# Reshaping a nanobody against LptC

The surface this nanobody covers is made mostly of strands and loops, with charged side chains set among hydrophobic ones. It belongs to LptC, the periplasmic protein of the LPS export ABC transporter, from a Chlamydiia bacterium. None of these binders has been made or assayed, and every structure and outcome is computed.

Target sequence, possibly one domain of the protein: MIALIWVATLFARFDSHQLQRIAPAGKRIEIEDHSIWYIAPHSRSRIQDWKKGDTLQIYPNLDSFSNSSFPYYIKNKRKPLTPVASNLQLGPEKASTNAIWINQVHVANQQITLQNGQDKITHWQVEPKDKEFLKTWKPTQGIVIGNNKGLLSWWYSSCEYILINVNRGEWIRVQPLQN

Starting nanobody: QVQLVESGGGLVQPGGSLRLSCAASGSLDGFFVLGWYRQAPGKQRELVAHIRSLGSTDYADSVKGRFTISRDNAKNTVYLQMNSLKPEDTAVYYCNEAEPIGNRFTIVPGGGDGSWGQGTQVTVSS

Numbering runs sequentially along each chain and follows no antibody scheme. Swaps always alter the binder, whose three binding loops are CDR1, CDR2 and CDR3. Each candidate is built on and compared with the template, the best design so far.

## Around CDR1 and CDR2

Problem: What does F32L/V33W/L54P/P100K, spread over all three loops, do to the starting design?

Solution: It is predicted to bind far worse, with no reliable placement on the target. In the template, Phe32 rests against target Arg21, Ala23, Ile29, Glu30 and Ile36, Leu54 hydrogen-bonds through its backbone to target Glu93, and Pro100 lies against target Gln89 and Leu90. Proline at 54 would restrict the backbone and remove its NH, but no single swap can be blamed.

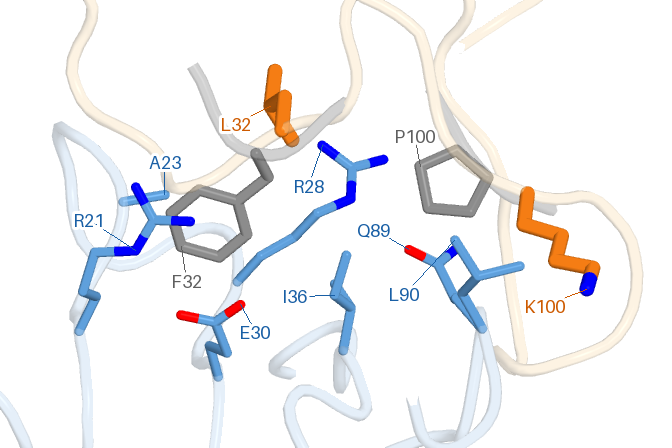
F32L and P100K on the earlier pose, near target Arg21, Ile36, Gln89 and Leu90, with old side chains gray, new ones orange and target residues blue. Dashes in these pictures mark polar contacts in a single prediction; the text goes by what most predictions agree on, which may be fewer bonds.

Problem: How does R52T, alone in CDR2, fare?

Solution: Predicted binding is far worse, and no dependable pose emerges. Arg52 hydrogen-bonds to the backbone of target His34 and Gly91, lies along Leu90 and Glu93, and forms a salt bridge with the latter. Threonine presumably lacks the reach, as well as the charge.

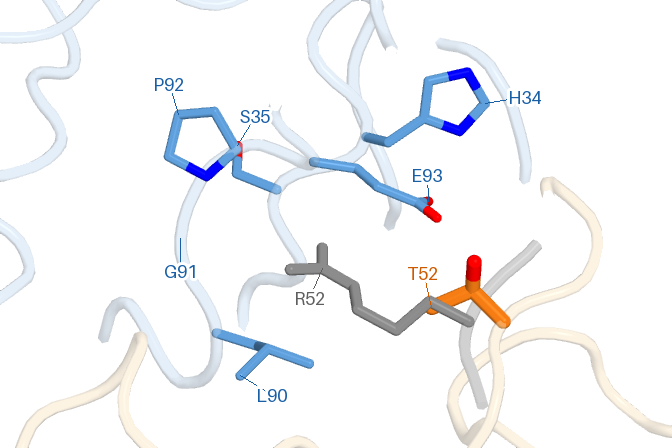
R52T on the earlier pose, near target His34, Gly91 and Glu93.

Problem: And a larger side chain there, with R52F?

Solution: This too is predicted to bind far worse, without a settled pose. Phenylalanine offers bulk but neither positive charge nor side-chain hydrogen-bond donors, which suggests that filling the space is not enough.

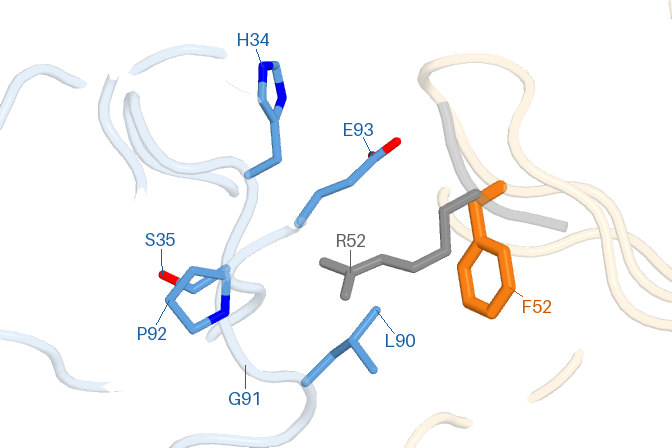
R52F beside target His34, Leu90 and Glu93.

Problem: What follows from R52S/R104K, which pairs CDR2 with CDR3?

Solution: Again the candidate is predicted to bind far worse and cannot be placed reliably. Arg104 has no lasting target contact in this template, so the likelier cause is short serine giving up the bonds of Arg52.

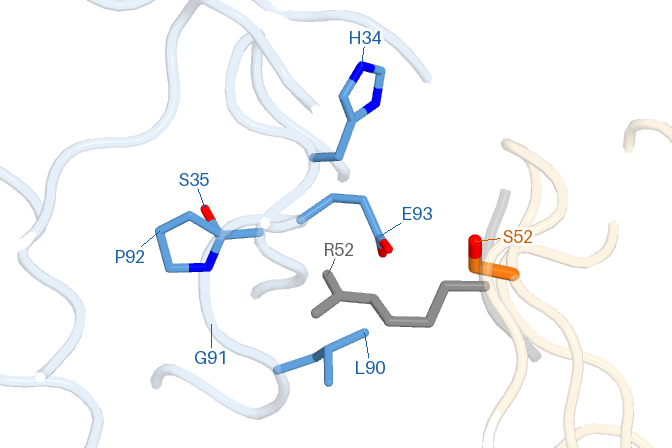
R52S beside target His34, Gly91 and Glu93.

Problem: How does F31W/F32L/S53L/S56D, in CDR1 and CDR2, compare?

Solution: It is predicted to bind far worse, and its position is uncertain. Leucine cannot supply the side-chain hydrogen bond that Ser53 makes to target Arg21. Aspartate at 56 would put a negative charge where serine bonds to target Glu93. Either could hurt, as could the CDR1 swaps.

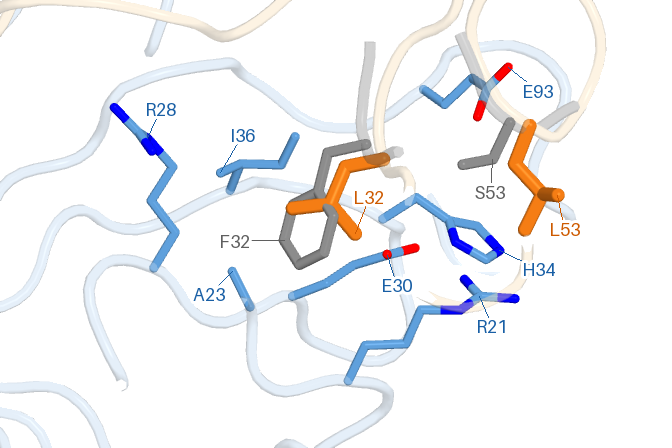
F32L and S53L near target Arg21, Glu30, Ile36 and Glu93.

Problem: What about the CDR2 neighbors together, in R52L/S53D?

Solution: The pair is predicted to bind worse, and in a different pose. Leu52 meets target Ile36, while Asp53 forms a salt bridge with target Arg28. Both pairings make chemical sense, yet they apparently fail to repay the lost bonds of Arg52 and Ser53.

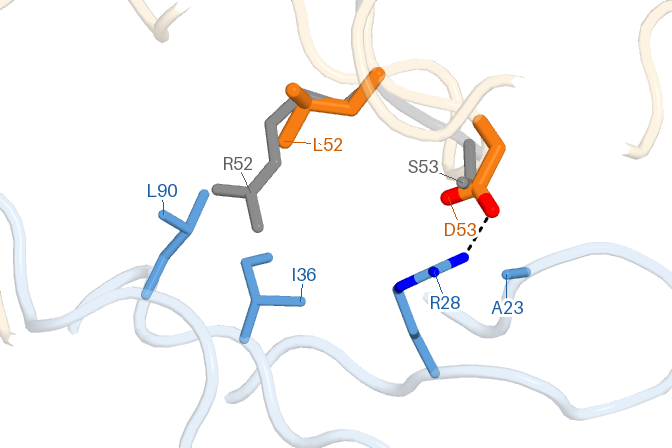
R52L and S53D near target Arg28 and Ile36, with the old binder laid onto the new pose.

Problem: Where does L54A/F105Q, in CDR2 and CDR3, leave the design?

Solution: It is predicted to bind worse, so the starting design remains the template. Ala54 keeps the backbone bond to target Glu93 and contact with His34, but no longer reaches Ala95 and Ser96. The binder's Gln105 and Ile107 gain contact with target Leu90. Losing leucine's coverage may outweigh such gains, though the swaps are not separated.

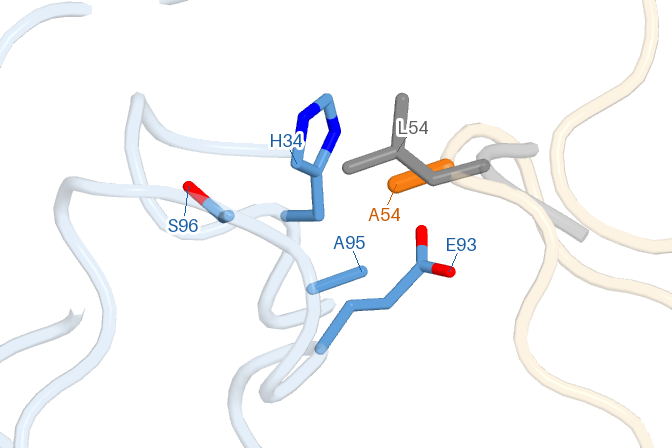
L54A beside target His34, Glu93, Ala95 and Ser96.

## CDR3 and the neighboring loops

Problem: What does G102N do in CDR3?

Solution: This candidate is predicted to bind better and becomes the template. Gly102 has no stable contact, whereas Asn102 forms a backbone-to-backbone hydrogen bond with target Gln89, on a strand. Since the bond uses no side chain, asparagine may help by favoring a suitable loop shape over glycine's many alternatives.

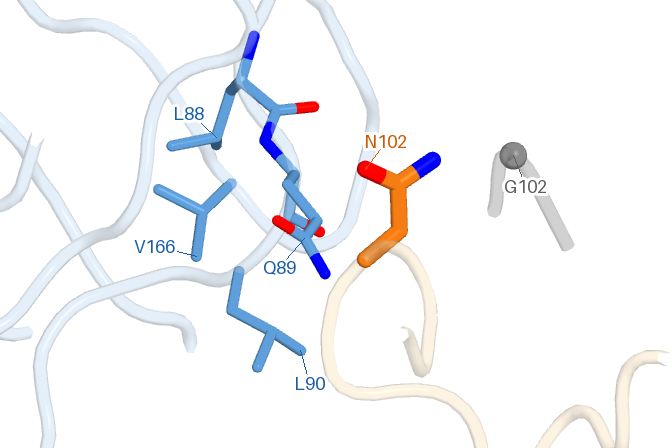
G102N near target Gln89 and Leu90, with the old binder laid onto the new pose.

Problem: How does G30S/F32V/N103G/G110L, in CDR1 and CDR3, turn out?

Solution: It is predicted to bind better, and all four swaps are carried forward. Though smaller, Val32 covers the same target residues that Phe32 does in the preceding template: Arg21, Ile22, Ala23, Arg28, Ile29, Glu30 and Ile36. Ser30 and Gly103 only graze the target, and Leu110 makes no lasting contact.

Nearby, binder Asp29 trades its backbone bond to target Arg21 for a salt bridge, Phe31 settles against target Pro24, and Ser53 gains a hydrogen bond to target Glu30. The backbone bonds of Phe31 and Asn102 disappear. CDR1 may be better seated, but the credit belongs to the set.

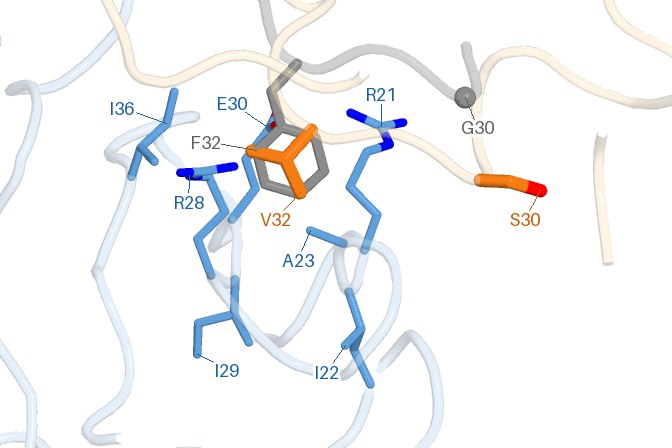
F32V and G30S near target Arg21, Ala23, Arg28 and Ile36.

Problem: What is the effect of P100V/G111D, both in CDR3?

Solution: Predicted binding is far worse. Val100 stays against target Leu90 and exchanges proline's packing on Gln89 for a backbone hydrogen bond, while Asp111 reaches target Lys27. Over in CDR1, however, Val32 loses target Ile22, Arg28 and Ile29, a loss the new contacts seem unable to offset.

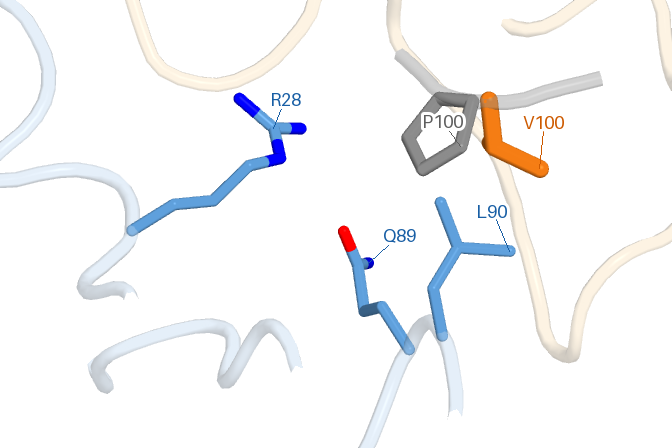
P100V beside target Arg28, Gln89 and Leu90.

Problem: How do the hydrophobic swaps S30M/S53I fare in CDR1 and CDR2?

Solution: They are predicted to bind far worse, leaving no trustworthy pose. Ser30 is peripheral, but Ser53 hydrogen-bonds to both target Arg21 and Glu30. Isoleucine would put a bulky nonpolar group between those charges, making it the more plausible culprit.

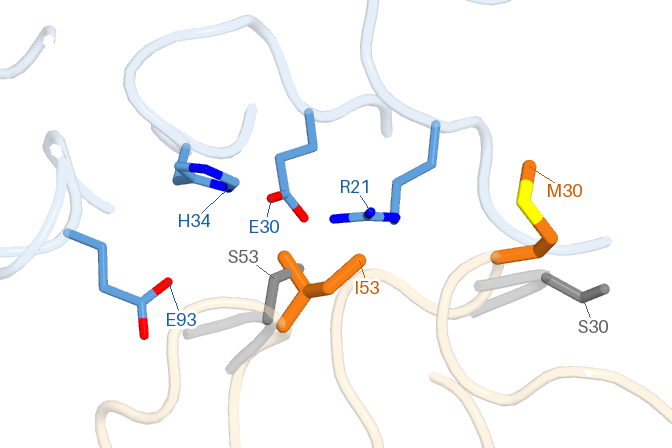
S53I and S30M on the earlier pose, near target Arg21 and Glu30.

Problem: What does P100V do by itself?

Solution: Alone, it is still predicted to bind far worse, so the earlier pair's decline does not require G111D. Val100 and Gly103 both gain backbone bonds to target Gln89, yet Val32 again loses target Ile22, Arg28 and Ile29. Proline's ring may hold CDR3 in a shape that lets CDR1 sit properly.

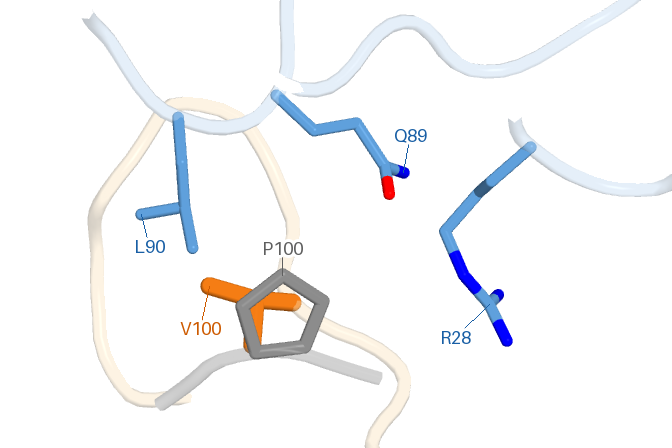
P100V alone, near target Arg28, Gln89 and Leu90.

## The CDR2 turn and the length of CDR3

Problem: What comes of G55N/E99T/R104Y/G112Q?

Solution: The candidate is predicted to bind far worse. Asn55 lacks glycine's backbone bond to target Glu93. Thr99 gives up glutamate's salt bridges to target Lys27 and Arg28 and its hydrogen bond to Gln89. Tyr104 lies against target Leu90 and Val166 but loses arginine's backbone bond to Gln89, and Gln112 stays clear. These polar losses probably add up.

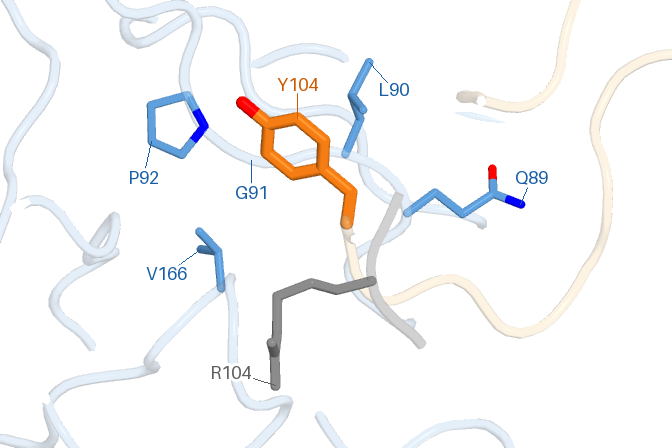
R104Y near target Gln89, Leu90 and Val166, with the old binder laid onto the new pose.

Problem: And G55R/D113N, which shifts the charge in a positive direction?

Solution: It is predicted to bind far worse. Arginine might seem a natural partner for target Glu93, but Arg55 only brushes it and loses the backbone bond. Position 113 has no stable contact before or after, and Val32 loses target Arg28 and Ile29. The turn may need a backbone shape that comes easily only to glycine.

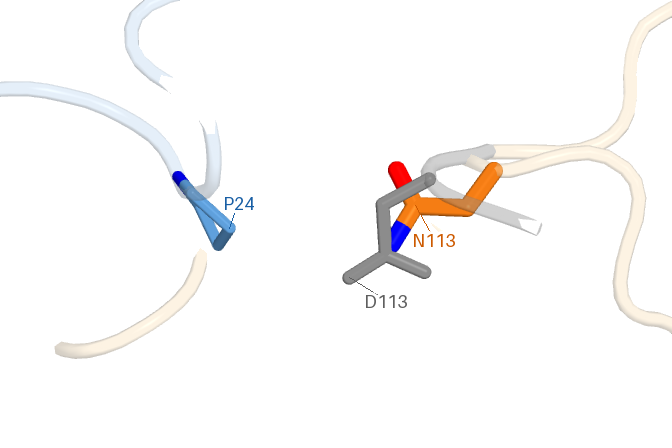
D113N, with target Pro24 drawn.

Problem: What about G114R, at the end of CDR3?

Solution: This swap is predicted to bind worse. Neither residue holds a contact with the target, so direct interactions do not explain it. Val32 loses target Arg28 and Ile29, and binder Glu97 loses target Ala23, hinting at an indirect change in loop shape.

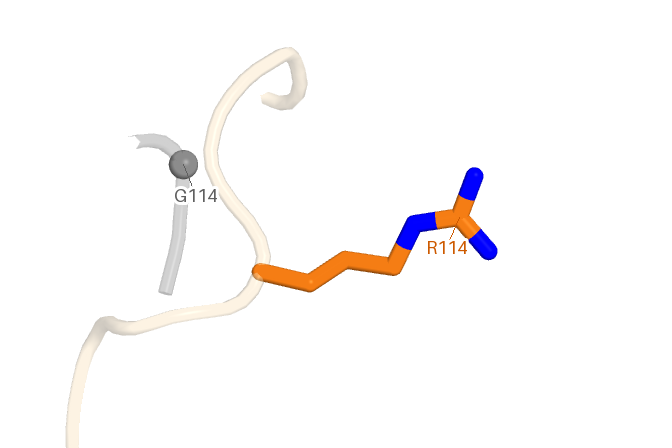
G114R, with no target residue close enough to be drawn.

## Across the three loops

Problem: How does V33I/V108G, in CDR1 and CDR3, compare?

Solution: It is predicted to bind better and becomes the template. Val33 only skims target Arg28 and Ile36, while isoleucine, one carbon larger, fits against both. Gly108 gives up a faint contact with target Tyr38, but binder Ile107 now lies against that ring, and Phe105 gains a backbone bond to target Gln89. Fuller packing and a freer loop could both contribute.

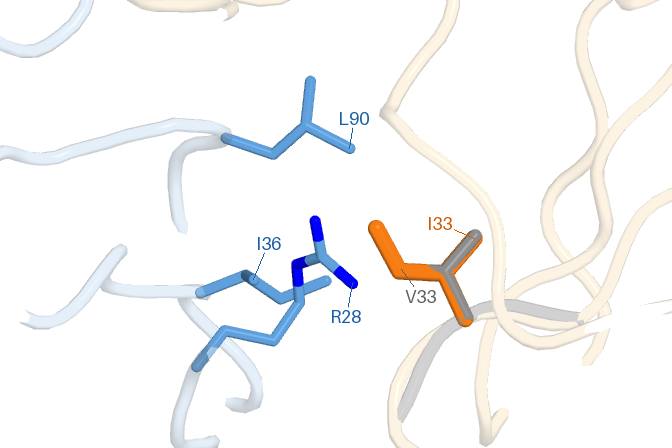
V33I beside target Arg28, Ile36 and Leu90.

Problem: What happens with F31Q/R52H/S53N/E97Y?

Solution: It is predicted to bind far worse, with no credible pose. The swaps replace Phe31 against target Pro24, both hydrogen-bonding residues at 52 and 53, and Glu97, which forms a salt bridge with target Arg28. Histidine is shorter than arginine and mostly uncharged, which fits earlier results at 52, but the blame cannot be divided.

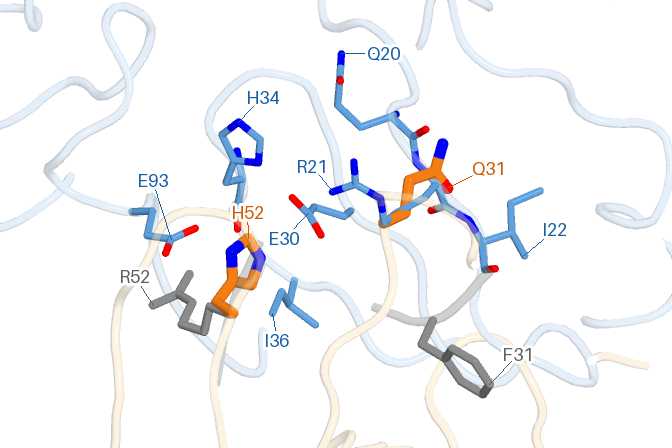
R52H and F31Q on the earlier pose, near target Arg21, His34 and Glu93.

Problem: How does G55S/E99Q/N102D/G103D, in CDR2 and CDR3, perform?

Solution: Predicted binding is far worse, and the pose shifts. Even small Ser55 loses the backbone bond to target Glu93. Neutral Gln99 keeps none of glutamate's contacts, and neither new aspartate engages the target. Arg104 also loses its bonds to target Gln89 and Arg168. Moving negative charge along the loop apparently does not replace Glu99.

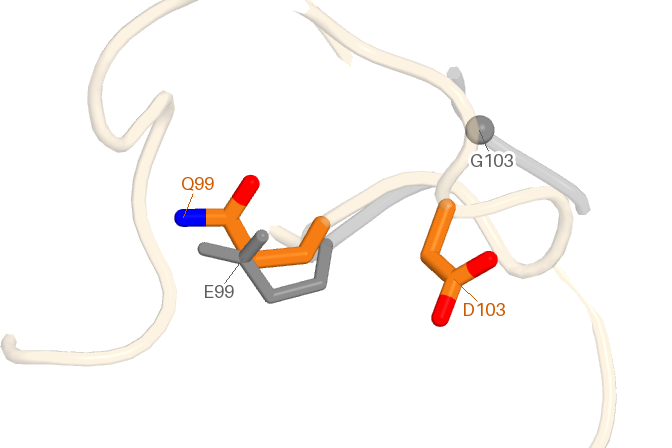
E99Q and G103D, with the old binder laid onto the new pose and no target residue close enough to be drawn.

## What this surface of LptC wants

The best design carries G30S/F32V/V33I/G102N/N103G/V108G/G110L. Its modelled interface is confident, and it is predicted to bind far better than the start.

Final sequence: QVQLVESGGGLVQPGGSLRLSCAASGSLDSFVILGWYRQAPGKQRELVAHIRSLGSTDYADSVKGRFTISRDNAKNTVYLQMNSLKPEDTAVYYCNEAEPINGRFTIGPLGGDGSWGQGTQVTVSS

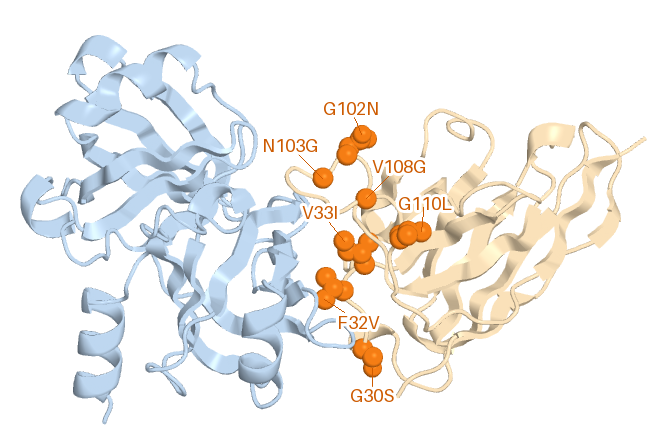
The final complex, with the target pale blue, the binder pale orange and the side chains that differ from the start as orange spheres.

In CDR2, the predictions favor Arg52, whose long, positive side chain reaches the backbone of target His34 and Gly91. They also favor small, polar Ser53 between target Arg21 and Glu30, and Leu54, Gly55 and Ser56 around target Glu93. The evidence is firmest at 52, the only one of these changed alone.

In CDR1, they favor branched hydrophobic residues at 32 and 33 against target Arg28 and Ile36, although both arrive with other swaps. Asp29 and Phe31 flank them, meeting target Arg21 and Pro24.

In CDR3, they favor acids at 97 and 99 facing the target's Lys27 and Arg28 patch, proline at 100 and asparagine at 102. Beyond these, the loop's backbone bonds to target Gln89, while Phe105 and Ile107 cover target Tyr38.

The predictions argue against replacing Arg52 or Pro100, putting a hydrophobic residue at 53, adding a side chain at 55 or arginine at 114, and removing the charge at 99. They also discourage gaining a local contact at the cost of loosening Val32 from the target.